A minibinder against a Bacteroidota nucleotidyl transferase domain

The starting design is a 76-residue helical minibinder that lays its second helix across the target, a polymerase nucleotidyl transferase domain-containing protein from Bacteroidota. All structures and binding outcomes here are computed predictions, not measurements.

Target: MYTLETIVEKLRAYKPELQRKYPISRLGIFGSYARGEATENSDIDVAVELNGPMGLDFVAMADEIENLFGVKVDVVPKRSIKSAYLPFVEKDILYV

Starting design: QERKEEIKRIMRYLIKKFRKEYRKKYKGRPPYPIDYVDEDNITDDNVIYYLSEIKKEGNPYLYNLLKFYFELYRSL

Modelled complex:
């Protein structure tokens, strides 16, 4: 199980490579890891702010992020998050 | 436009089918990760999210179907 510190460090280090390939303005970690409530079975939750269209490139990007950690990662466009959940996500989110 | 709406209905059905199987597979406490993204409102962002999740779950049949209709929708 990763620590939040390790997740942030790995994602921050990889962010420039992702931004060269994909129209990403910001990356953030949210959910149980960001709240300090993660267990062995918790997914890593990553919100992605996009500043351009992606189409199917999003699937490739999500795959790269998952491969970085070698565990299940839920990669979510921030724009697609339901309005009911958005305030809670924004409270938790930790941008890298 | 009528064709686009029918394709949207098909994509919505496929997403709901995926969500149903996801909820059976993952016992536990909502909200699940997929609950953050709307299954009824068909937008490019919502569909590409679900495509990525279906691929992660290892369902190539459902992935290829949703991808086909997504590309068809965008071509109209």
């Amino acid at each position: 199980m990763y620590t939040l510190e390790t997740i942030v460090e790995k994602l921050r280090a990889y962010k420039p490579e992702l931004q060269r390939k994909y129209p990403i303005s910001r990356l953030g970690i949210f959910g149980s890891y960001a709240r300090g409530e993660a267990t062995e079975n918790s997914d890593i939750d990553v919100a992605v702010e996009l500043n351009g269209p992606m189409g199917l490139d999003f699937v490739a990007m999500a795959d790269e992020i998952e491969n970085l950690f070698g565990v299940k990662v839920d990669v979510v466009p921030k724009r697609s998050i339901k309005s009911a959940y958005l305030p809670f996500v924004e409270k938790d989110i930790l941008y890298v | 436009q009528e064709r686009k709406e029918e394709i949207k209905r098909i994509m919505r059905y496929l997403i709901k089918k995926f969500r149903k199987e996801y909820r059976k597979k993952y016992k536990g406490r909502p909200p699940y990760p997929i609950d953050y993204v709307d299954e009824d409102n068909i937008t490019d962002d919502n569909v590409i999210y679900y495509l990525s999740e279906i691929k992660k779950e290892g369902n190539p049949y459902l992935y290829n179907l949703l991808k086909f209709y997504f590309e068809l929708y965008r071509s109209l």

The binder's second helix covers the target's F58, V59 and the strand from V73 to P77, and forms salt bridges with target K72 and R79. The loop before it reaches target F30, K82, Y85 and V89, while the third helix rests against target L56 and V59. Mutated positions below always belong to the binder, and each round builds on the current lead, initially the starting design.

Round 1 combines D35->E and L51->F. D35 makes a backbone hydrogen bond with target K82, and L51 grazes target L56 and V59. The result is expected to be a weaker binder. F51 gains contact with target L56, but E35 only brushes target K82 and Y85, and binder Y26 loses its hydrogen bond to target K72. The lost bonds may outweigh the added packing.

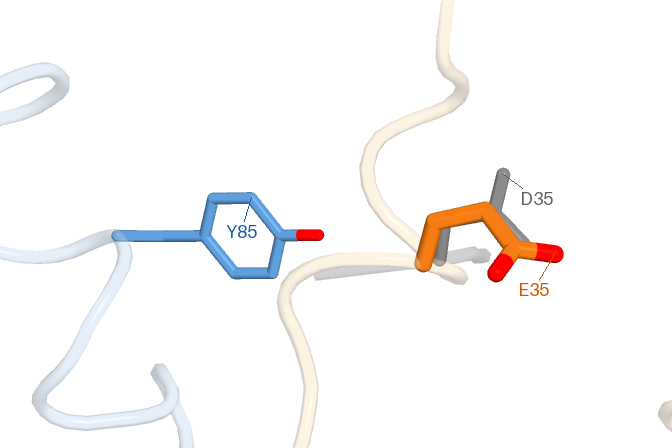
D35->E beside target Y85, with the old side chain gray, the new one orange and target residues blue. Here and below, any dashes link polar atoms that lie close in one sampled model; the text counts only contacts that most of the models share.

Round 2 pairs Y36->M with L51->F. Y36 sits against target F30, Y85 and V89 and shares a backbone hydrogen bond with target K82. Weaker binding is expected. M36 keeps that bond but misses target V89, and although F51 meets target L56, binder F70 and E71 leave it. Flexible methionine probably fills this hydrophobic patch less well than a broad ring.

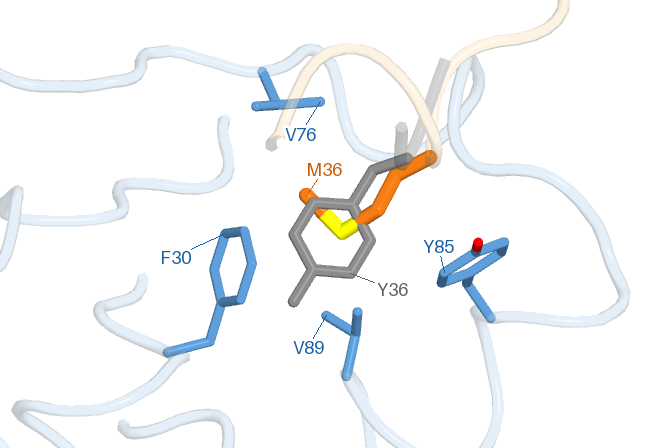
Y36->M with target F30, V76, Y85 and V89.

Round 3 makes V37->A and E53->D. V37 leans on target S80, and E53 lies near the like charge of target D74. This variant is expected to be a weaker binder. A37 scarcely reaches target S80, while D53 remains close to target D74, so the pair seems to give up packing without relieving the repulsion.

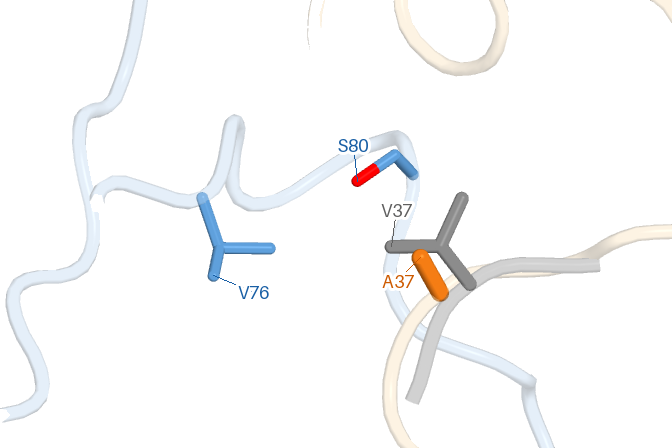
V37->A with target V76 and S80.

In round 4, P33->S replaces a proline resting on target D74, and D35->L replaces the residue whose backbone bonds to target K82. The prediction is a weaker binder. S33 adds a hydrogen bond to target D74, but the bond at position 35 disappears, as does binder Y26's bond to target K72. Removing proline may also loosen the loop.

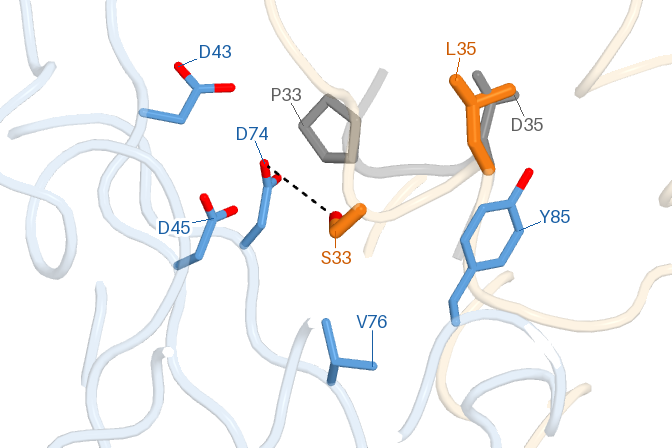
P33->S and D35->L with target D43, D45, D74, V76 and Y85.

Round 5 tests Y36->H, at the tyrosine spanning target F30, Y85 and V89, with N46->M, at a residue that skims target S80. The pair is expected to bind more weakly. H36 retains target Y85 and the backbone bond but loses the other two contacts, and M46 adds little. The smaller, more polar ring likely covers too little of the patch.

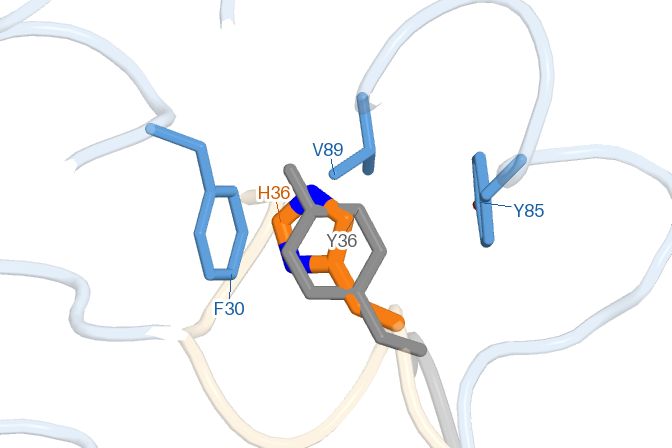
Y36->H with target F30, Y85 and V89.

Round 6 brings D45->E and F70->Y. Binder D45 touches target P77 and forms a salt bridge with target R79, while F70 lies on target L56. This design is expected to be a stronger binder and becomes the current lead. E45 keeps both contacts and also lies along target R79, and Y70 stays on target L56. Glutamate's extra reach may help, or tyrosine may suit a partly exposed site; the round cannot separate them.

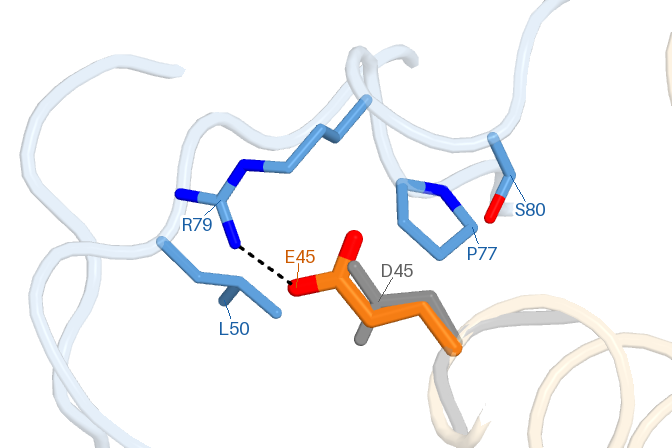
D45->E with target L50, P77, R79 and S80.

Round 7 joins Y26->A to L51->F. Y26 hydrogen-bonds to target K72, and L51 lies at the fringe of target L56 and V59. A much weaker binder is expected. A26 has no consistent contact, and F51 again meets target L56 while binder E71 loses it. Rounds 1 and 4 lost the Y26 bond at less cost, so the ring itself may support the loop, though F51 could share the blame.

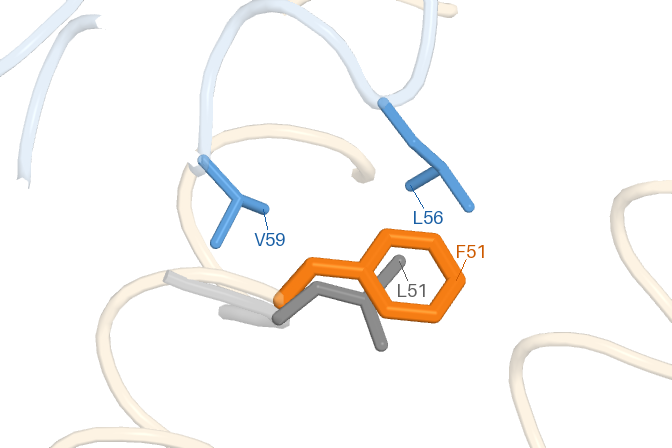
L51->F with target L56 and V59.

Round 8 introduces I48->T and E71->L. I48 contacts target G55 and F58, and E71 lies against target L56. The variant is expected to be a stronger binder, so the current lead now carries these mutations along with E45 and Y70. T48 keeps its predecessor's contacts and adds target L56, L71 stays on that same leucine, and binder Y49 gains target F58. Leucine is a more natural partner for a hydrophobic side chain than glutamate, and compact threonine may let the helix settle closer, but neither is tested alone.

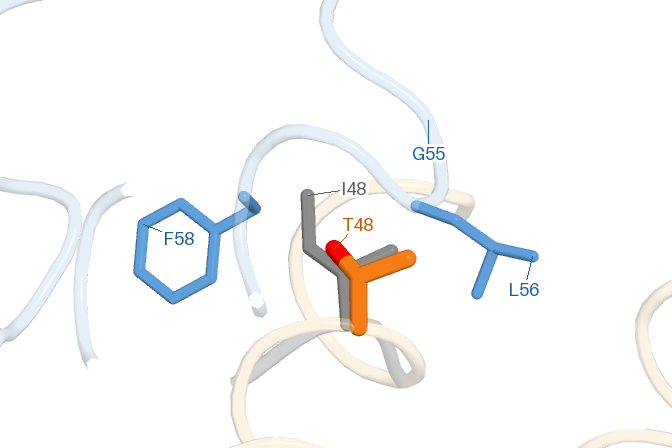
I48->T with target G55, L56 and F58.

Round 9 makes Y22->Q and S52->M. In the current lead, Y22 only grazes target D43 and K72, and S52 nestles against target F58 and V59. Binding is expected to be weaker. Q22 makes no lasting contact, while M52 reaches target A62 and V75 but leaves V59. Binder Y26, K56 and Y63 also lose contacts, suggesting that the added bulk or the missing ring shifts the fit.

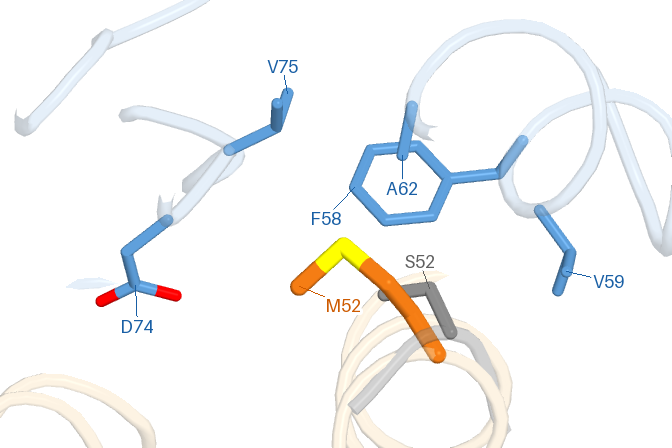
S52->M with target F58, V59, A62, D74 and V75.

Round 10 combines D35->E with N46->F. D35 makes its backbone bond to target K82, and N46 now hydrogen-bonds to target S80. This design is expected to be a far weaker binder. Both bonds vanish, with F46 merely resting on the serine, and binder E39 loses a salt bridge to target K82. Nonpolar contact seems a poor substitute along this polar edge.

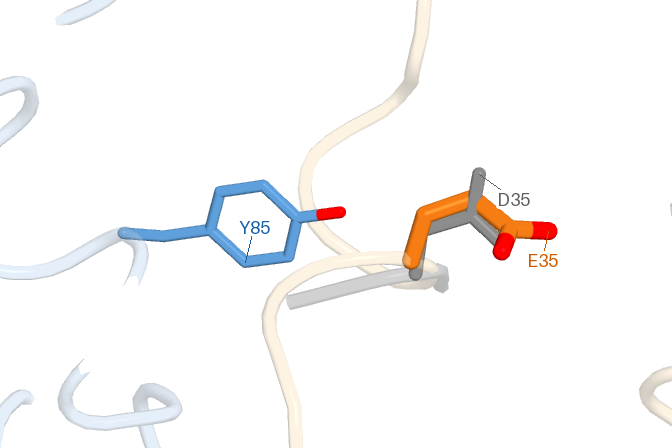
D35->E beside target Y85.

Round 11 tries V37->Y and E45->Y, replacing the valine against target S80 and the glutamate paired with target R79. The expectation is a much weaker binder. Y37 reaches target D74, V76 and I81, and Y45 spreads over target L50, G52, P53 and P77 and hydrogen-bonds to R79. However, the salt bridge is gone, and binder P31, P33 and Y36 all lose contacts. The large rings probably gain their new surface by displacing the loop.

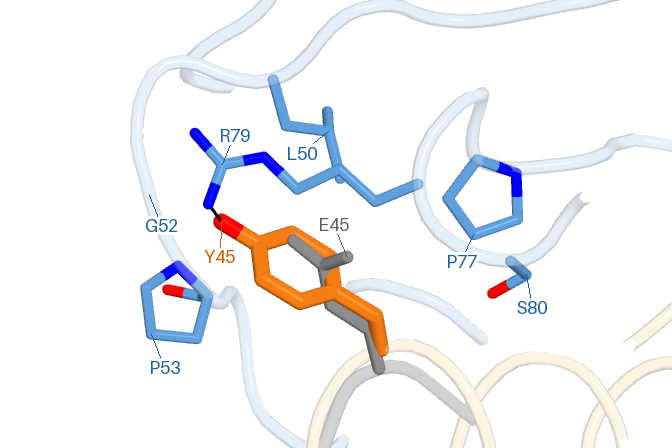
E45->Y with target L50, G52, P53, P77, R79 and S80.

Round 12 applies E45->N and K55->L to residues that form salt bridges with target R79 and D63, respectively. It is expected to yield a weaker binder. N45 touches target P77 and L55 just brushes target V59. Neither carries a charge, and losing the ion pairs is the likely cost.

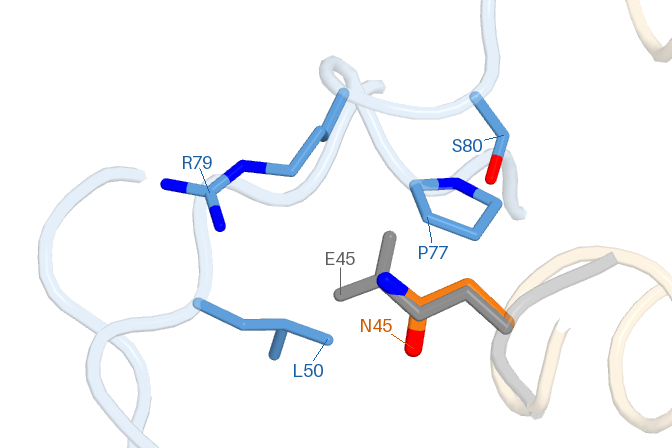
E45->N with target L50, P77, R79 and S80.

Round 13 makes E45->D, at the salt bridge to target R79, and L71->I, against target L56. Expected binding is about the same, and the current lead is kept. D45 preserves the bridge and I71 the hydrophobic contact. Unless the effects cancel, chemical character matters more here than exact shape, which hints that round 6 owed something to Y70.

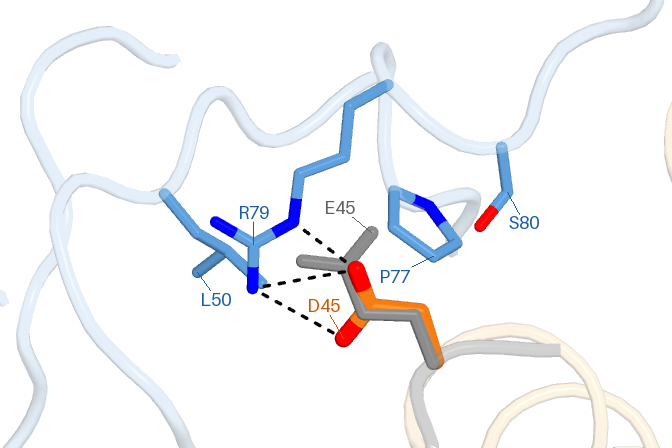
E45->D with target L50, P77, R79 and S80.

Round 14 pairs Y36->M with T48->Y. Y36 now covers target F30, I81, Y85 and V89, and T48 meets target G55, L56 and F58. The variant is expected to be a far weaker binder. M36 gives up target I81 and V89. Y48 keeps the threonine's partners, but binder Y49 loses target F58 and Y70 loses target L56, as though the ring crowds its neighbors away.

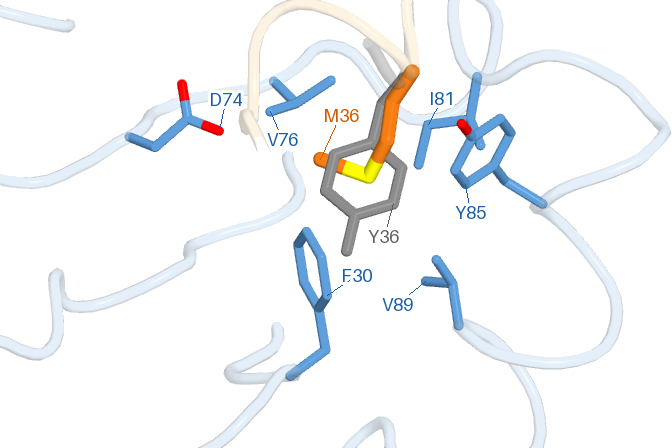
Y36->M with target F30, D74, V76, I81, Y85 and V89.

Round 15 tests K55->H and Y70->R. K55 pairs with target D63, and Y70 rests on target L56. A weaker binder is predicted. H55 trades the salt bridge for contact with target V59. R70 still touches target L56, but binder L71 no longer does. Mostly neutral histidine is probably a poor partner for aspartate, and charged arginine a poor cover for leucine.

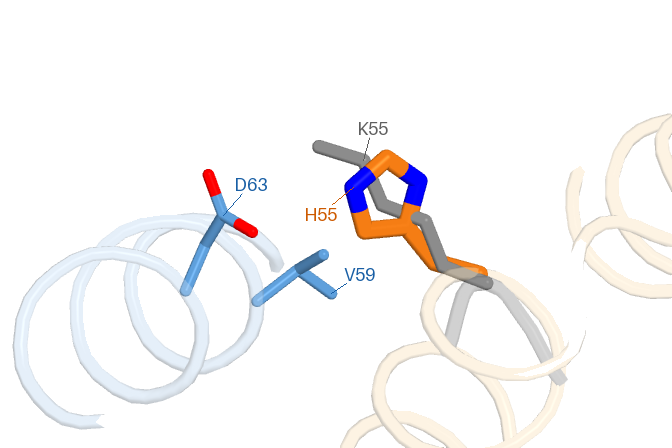
K55->H with target V59 and D63.

Round 16 changes Y70->T and L71->D, both at residues lying on target L56. This design is expected to be a much weaker binder. T70 has no persistent contact, D71 hardly reaches the leucine, and binder Y63 loses target V59. Short polar side chains apparently leave this hydrophobic surface uncovered.

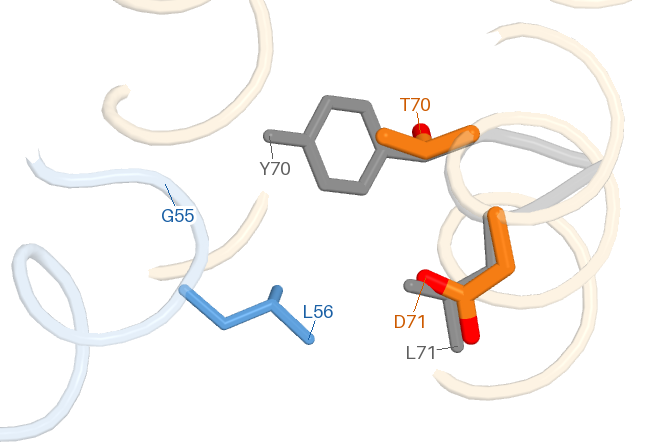
Y70->T and L71->D with target G55 and L56.

The best design overall is the one from round 8, carrying D45->E, I48->T, F70->Y and E71->L. Its interface is predicted with confidence, and it is expected to be a stronger binder than the starting design.

Final design: QERKEEIKRIMRYLIKKFRKEYRKKYKGRPPYPIDYVDEDNITDENVTYYLSEIKKEGNPYLYNLLKFYYLLYRSL

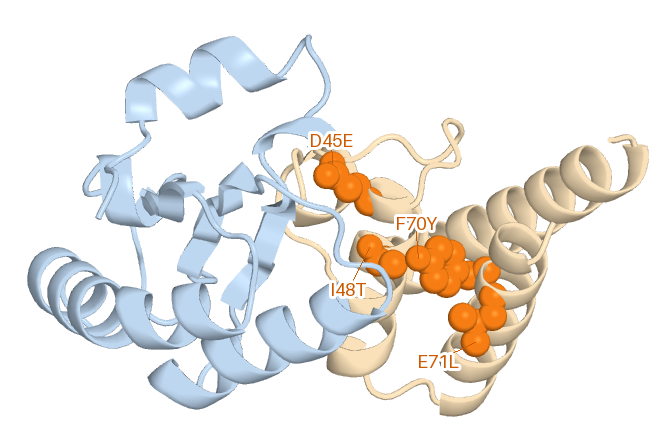
The whole final complex, with the target pale blue, the binder pale orange and side chains that differ from the start as orange spheres.

Because mutations came in pairs, preferences at single positions remain inferences. The predictions favor covering two hydrophobic areas of the target. The patch at target F30, I81, Y85 and V89 suits a large aromatic, tyrosine, at binder position 36. The surface around target L56 and F58 suits tyrosine at binder position 70, leucine or isoleucine at 71, and compact residues at 48 and 52, with binder Y49 spanning target F58 and the neighboring strand.

Around these areas, the predictions favor an acid at binder position 45 for target R79, lysine at 55 for target D63, and keeping binder Y26, D35 and N46 for hydrogen bonds to target K72, K82 and S80. They disfavor large rings at binder positions 37, 45, 46, 48 and 51, short polar residues at 70 and 71, and added contacts that come at the expense of an existing salt bridge or hydrogen bond.